User: The target is a bacterial toxin: MKPINWNSDKNVALKIERGVSFEEVLVAISQGALLDVVIHPNEEKYQNQRIFIVRIRGYAYLVPFVETDGEIFLKTVIPSRNATKRYISKGKNNE

The starting minibinder is: MTMRRYRRYLKKDRAQVVSIVNQVLEIRRKGEIDGERVRRLLGEVKGIYNTWDEYYKKSSPRLKEKIRAFLGVADYLIDAFEDLLAQQ

Co-folded model of the target and the binder:
């Protein structure tokens, strides 16, 4: 099976700019707060890219990722108002 | 494997894995490596990995995606602990 990895400079930027980190994504997955896994809606630009939808501190975040032979590589962490309404406001977080 | 069983099994293991994730962060932040502690944590993660790898094999395509993500966390931890042991 493949490890989750990410770019460390991007992680630092996320902490500074958005107050969120890839480590928080790992915690969310570990505690059952992985709400869904979907295909990236812009398939032309982001071919074969998928998105983890995770709950962190009451909000839903989109975590685009690419899976290669050696890793699951996390690209970024994006807060989503639409995903929060869809997956959290409807009480679906016990998967 | 069903979604109900997945949720039940995750409840058993989630606190341990979350604790181990936080311990990796603590060890890296402090820079102090206790080889006995790291080897114990590595053994715990490998055990959880092996258990969930079996669940993965018996799961539906949708449930496989969730279990795959969980296994990805476990693999991250295994790599992190092996790197820490290599620094000794």

All structures and binding outcomes discussed here are computed predictions, not measurements.

What's the verdict on R68L?

Advisor: Unfavourable, with much weaker predicted binding. Arg68, on the binder's third helix, forms a salt bridge with target Glu67. Leucine has no charge to offer, and the mutant finds no reliable placement on the toxin.

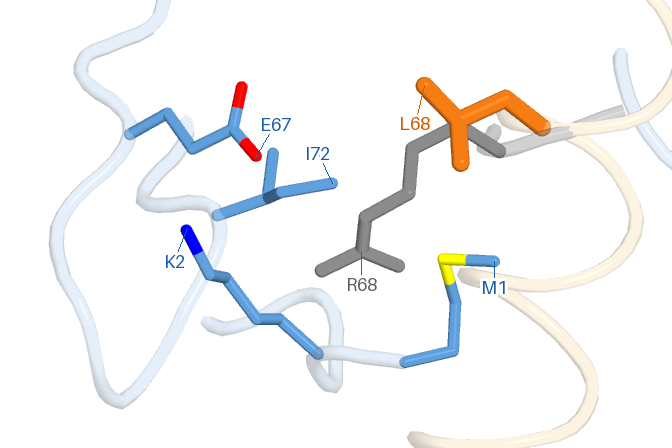
R68L, with the old side chain in gray, the new one in orange, and target Met1, Lys2, Glu67 and Ile72 in blue. Dashes in these pictures mark polar contacts in a single prediction; the text goes by what most predictions agree on, which may be fewer bonds.

User: Good or bad for binding: R14L+A69M?

Advisor: Very bad, by prediction. Binder Arg14, on the first helix, rests against target Gln31, and Ala69 against target Ile29 and Phe52. The mutant has no clear binding mode. Methionine may overfill alanine's space, but either mutation could be responsible.

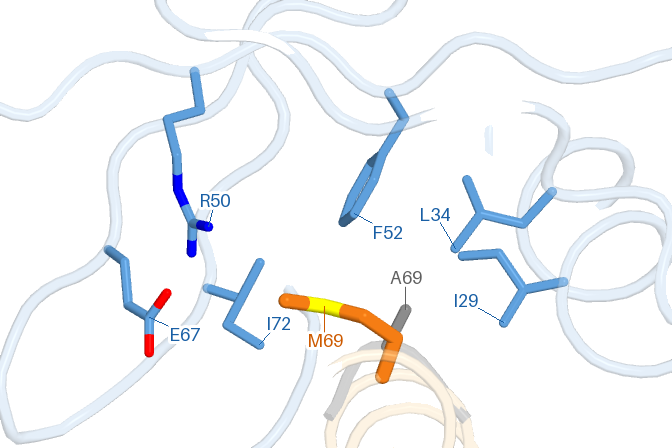
A69M near target Ile29, Leu34 and Phe52.

User: If the binder carried V18W+R68G, would its binding get stronger?

Advisor: No, it is predicted to weaken sharply, with no dependable docking. Binder Val18 nestles against target Val27, Ser30 and Gln31, where tryptophan may be too large, while glycine removes the salt bridge. This pair alone cannot separate the two effects.

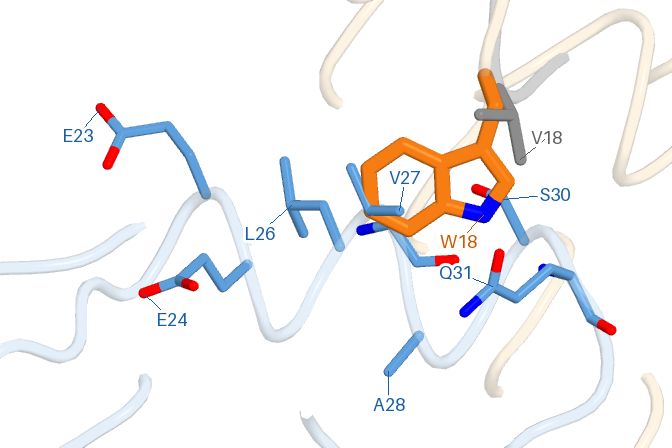
V18W laid onto the starting pose, near target Val27, Ser30 and Gln31.

User: Is V73Y+D75E harmful or helpful to the complex?

Advisor: Very harmful in the predictions. Binder Val73 meets the target's hydrophobic Leu26 and Ile29, and Asp75 hydrogen-bonds to the backbone of target Lys2. Both replacements are larger, so crowding could explain why no convincing complex emerges.

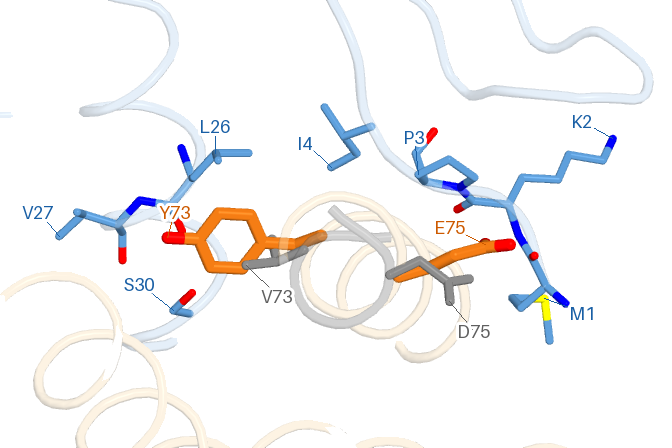
V73Y+D75E laid onto the starting pose, near target Lys2, Pro3 and Leu26.

User: What's the verdict on R68G alone?

Advisor: Favourable: predicted binding improves, and this mutant becomes the template, the design that further mutations build on and are compared with. Gly68 gives up the bridge to target Glu67 and only grazes target Met1 and Ile72. Perhaps bulk is costly here, and arginine partly compensates with its charge while leucine cannot. The result also implicates V18W in the earlier pair.

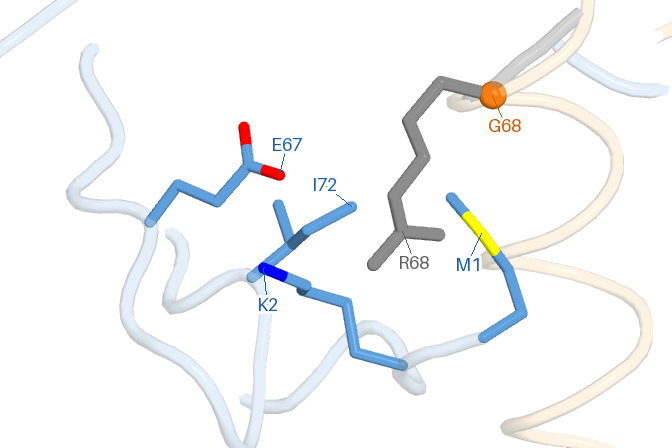
R68G near target Met1, Glu67 and Ile72.

User: Good or bad for binding: V18L+E65D?

Advisor: Bad, with a large predicted loss and no settled placement. Leucine may fit poorly where binder Val18 meets the target helix. Aspartate shortens binder Glu65, which touches target Val37 and forms a salt bridge with target Arg50. Either change could matter.

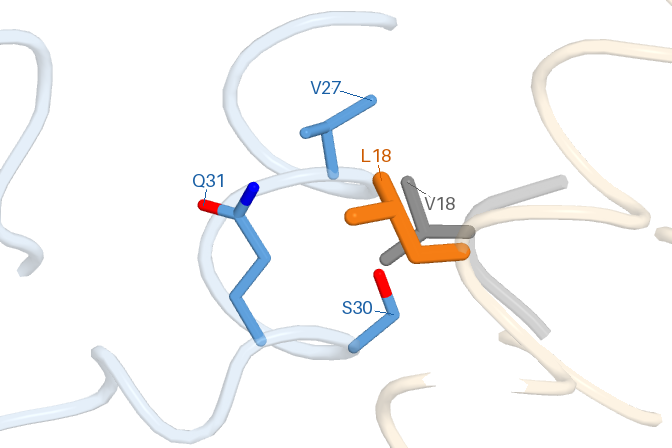
V18L near target Val27, Ser30 and Gln31.

User: If the template carried D75N+F81L, would binding get stronger?

Advisor: No, predicted binding stays about the same, so the template is kept. Binder Asp75 contacts target Met1, Lys2 and Pro3. Asn75 still touches Pro3 and shifts the hydrogen bond from Lys2's backbone to Met1's, apparently an even trade. Neither side chain at binder position 81 consistently reaches the target.

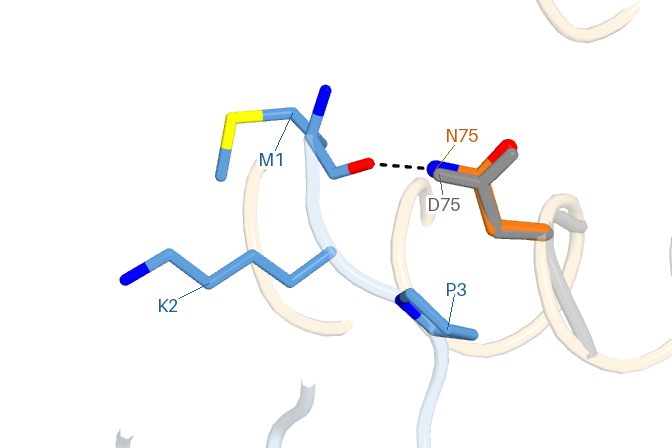
D75N near target Met1, Lys2 and Pro3.

User: Is V18T+Y76T harmful or helpful?

Advisor: Harmful, with far weaker modelled binding. Thr18 hydrogen-bonds to target Ser30 but leaves target Val27. Thr76 bonds to target Ile4's backbone but loses tyrosine's packing against target Trp6 and Leu26. Elsewhere, binder Val21 loses Val27 and binder Gly72 loses its backbone bond to Ile4, though binder Lys66 gains a bond to target Leu35's backbone. The new hydrogen bonds seem poor compensation for the lost packing.

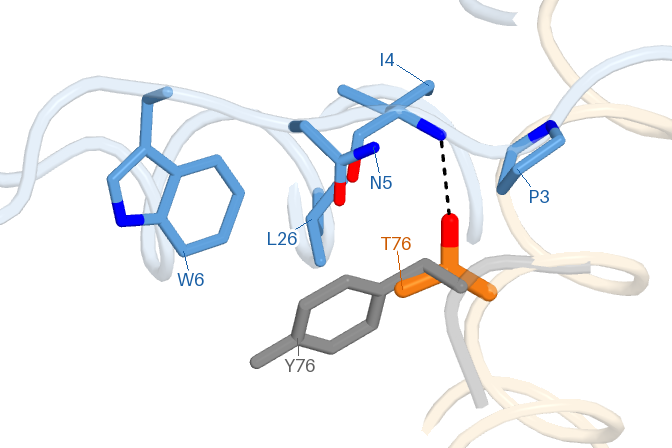
Y76T near target Ile4, Trp6 and Leu26.

User: What's the verdict on Y49M+Y76T?

Advisor: Unfavourable, with far weaker predicted binding and an uncertain placement. Tyr49, on the binder's second helix, lies against target Met1 and hydrogen-bonds to its backbone. Methionine lacks the hydroxyl for that bond, and the Tyr76 ring disappears too, so neither loss is isolated.

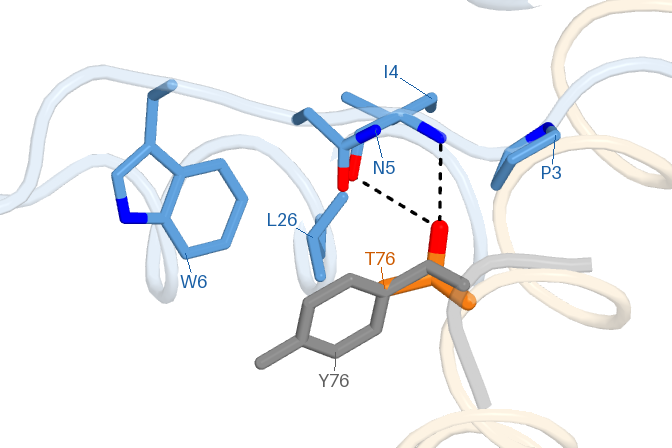
Y76T beside target Pro3, Trp6 and Leu26.

User: Good or bad for binding: Y76K+D79E?

Advisor: Bad: computed binding falls steeply, leaving no well-defined complex. Lysine brings a charge to where tyrosine covers target Trp6 and Leu26, and glutamate lengthens binder Asp79, which touches target Pro3.

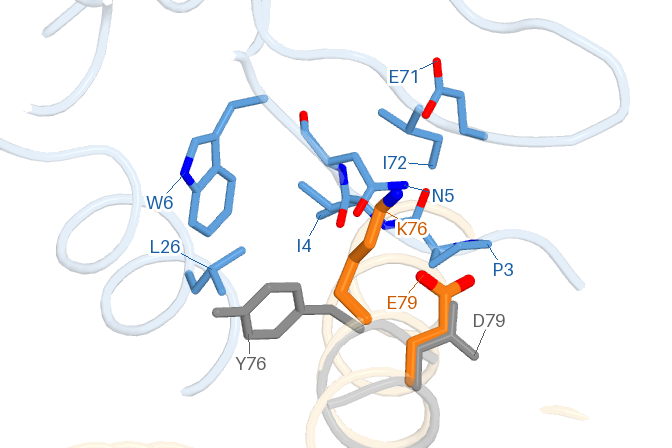
Y76K+D79E laid onto the template's pose, near target Pro3, Trp6 and Leu26.

User: If the template carried V21I+L25H, would binding get stronger?

Advisor: No, it is expected to weaken greatly. On the binder's first helix, Ile21 keeps target Val27 and adds target Leu26, but His25 only brushes target Glu23, against which leucine packs. Binder Leu10 also loses target Gly32, and Asp75 loses target Met1, suggesting that the binder shifts.

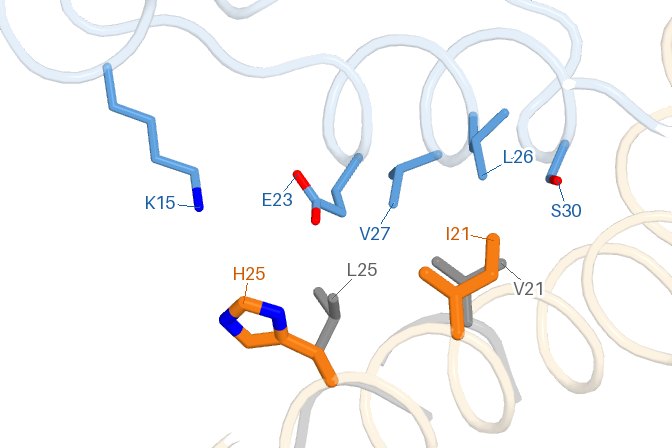
V21I+L25H near target Glu23, Leu26 and Val27.

User: Is Y76K alone harmful or helpful to the complex?

Advisor: Harmful, by a wide predicted margin. Lysine is enough to abolish reliable docking without D79E, whose own effect remains unknown. A flexible, charged chain is probably a poor substitute for a ring against target Trp6 and Leu26.

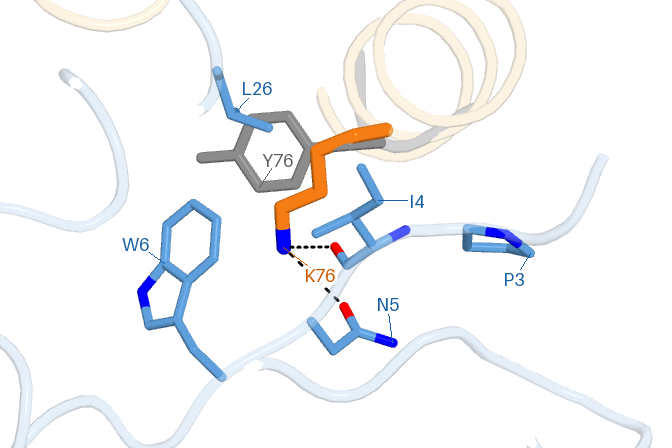
Y76K near target Trp6 and Leu26.

User: What's the verdict on G72N?

Advisor: Unfavourable, with weaker predicted binding. Asn72 keeps the backbone bond to target Ile4, adds a bond to target Lys2's backbone, and touches target Ile4 and Ile72. These gains don't explain the decline, though such a close backbone approach may suit glycine best.

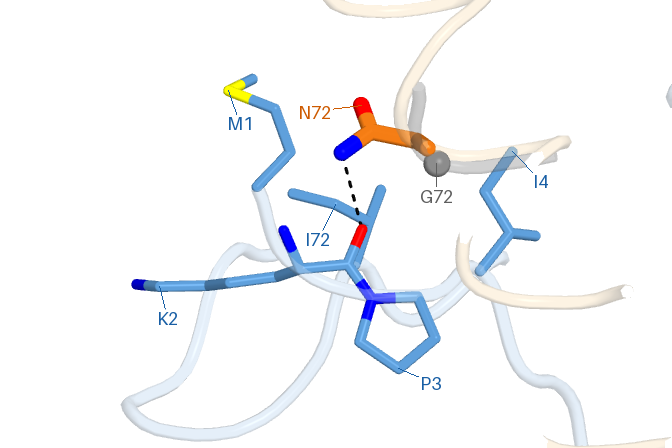
G72N near target Lys2, Ile4 and Ile72.

User: Good or bad for binding: F70Y+Y76L?

Advisor: Very bad, as modelled, with no trustworthy arrangement. Binder Phe70 lies against target Ser30, where an added hydroxyl may not fit. Leu76 stays hydrophobic but lacks the ring that meets target Trp6. Either could be at fault.

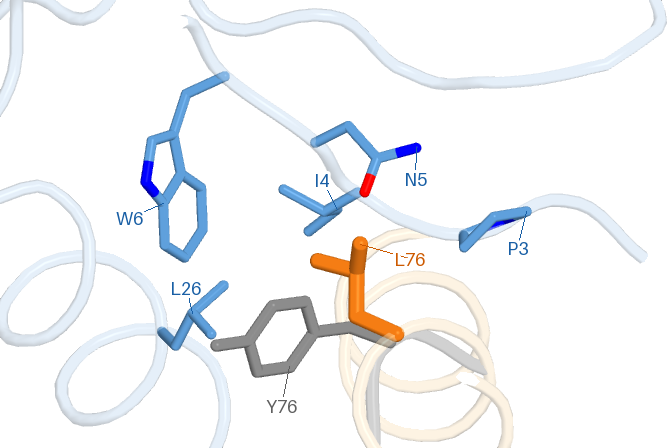
Y76L laid onto the template's pose, near target Trp6 and Leu26.

User: If the template carried Y76D, would binding get stronger?

Advisor: No, predicted binding weakens drastically and the docking becomes unclear. Both charges now fare badly here, suggesting that target Trp6 and Leu26 need a broad nonpolar partner.

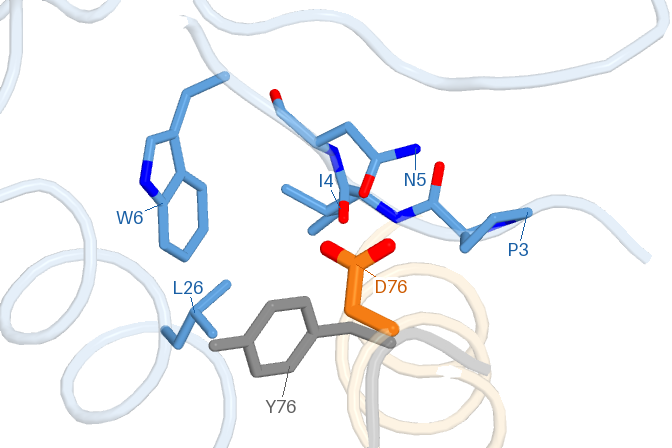
Y76D laid onto the template's pose, near target Trp6 and Leu26.

User: Is E65W+Y76L harmful or helpful?

Advisor: Severely harmful, by prediction, with no credible binding mode. Trp65 cannot form the salt bridge with target Arg50, and position 76 again loses its ring. Leucine always comes with another mutation, so its share is uncertain.

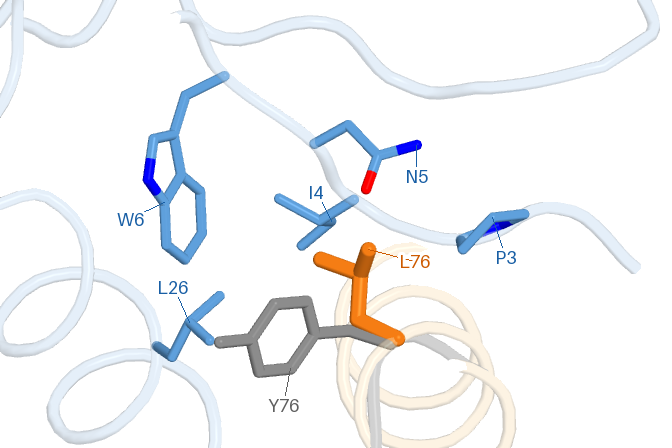
Y76L overlaid on the template's pose, beside target Ile4, Trp6 and Leu26.

User: What's the verdict on D75W?

Advisor: Unfavourable, with much weaker computed binding. Trp75 touches target Lys2 and Pro3 but loses target Met1 and the bond to Lys2's backbone. Asparagine gives up that particular bond without evident harm, so bulk is the likelier problem.

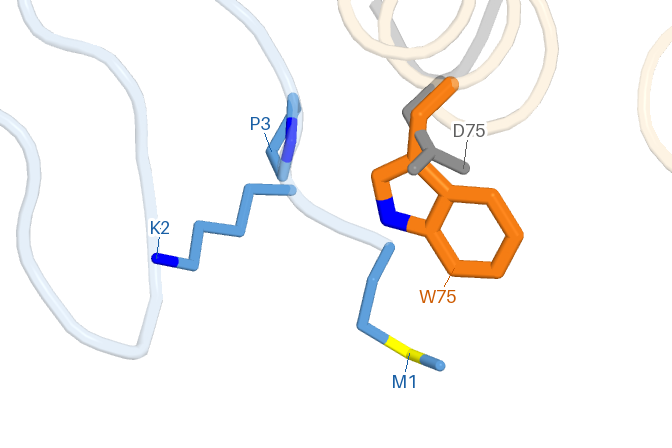
D75W near target Met1, Lys2 and Pro3.

User: Good or bad for binding: D75S+Y76W?

Advisor: Good: predicted binding improves, and this becomes the template. Trp76 keeps target Trp6 and Leu26, perhaps covering them more fully. Ser75 drops the bond to target Lys2 but still touches target Met1 and Pro3, and binder Ile78 now reaches Met1. Neither mutation can be credited alone.

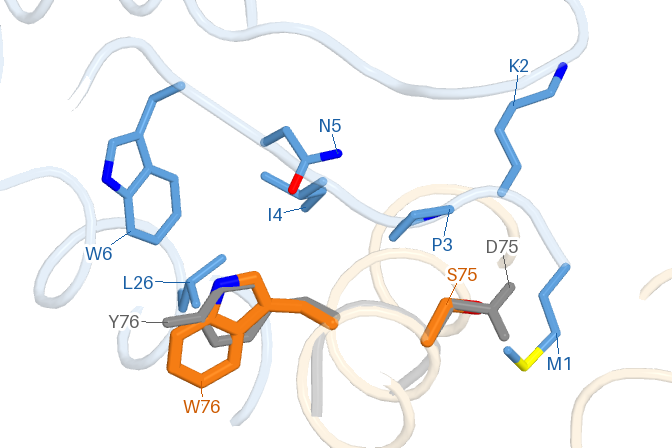
D75S+Y76W near target Met1, Pro3, Trp6 and Leu26.

User: Which design is best overall?

Advisor: R68G+D75S+Y76W, which has a confidently modelled interface and far better predicted binding than the start: MTMRRYRRYLKKDRAQVVSIVNQVLEIRRKGEIDGERVRRLLGEVKGIYNTWDEYYKKSSPRLKEKIGAFLGVASWLIDAFEDLLAQQ

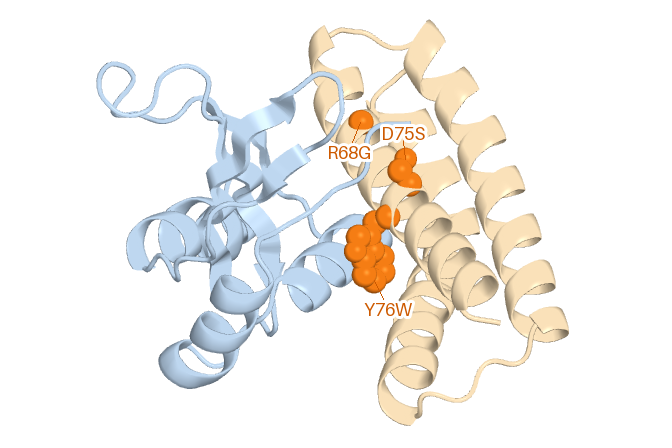
The final complex, with the target pale blue, the binder pale orange and R68G+D75S+Y76W as orange spheres.

User: What does this target want from a binder?

Advisor: The predictions favour a large aromatic at binder position 76 against target Trp6 and Leu26, with small residues nearby: glycine at 68, glycine at 72 bonding to target Ile4's backbone, and a compact polar side chain at 75.

The best design also keeps Val18, Ala69, Phe70 and Val73 against the target helix spanning Leu26 to Gln31, Glu65 paired with target Arg50, and Tyr49 on target Met1, although the evidence for these comes from paired mutations.

The predictions disfavour charge at 76, leucine at 68, asparagine at 72 and tryptophan at 75, and probably extra bulk at 18.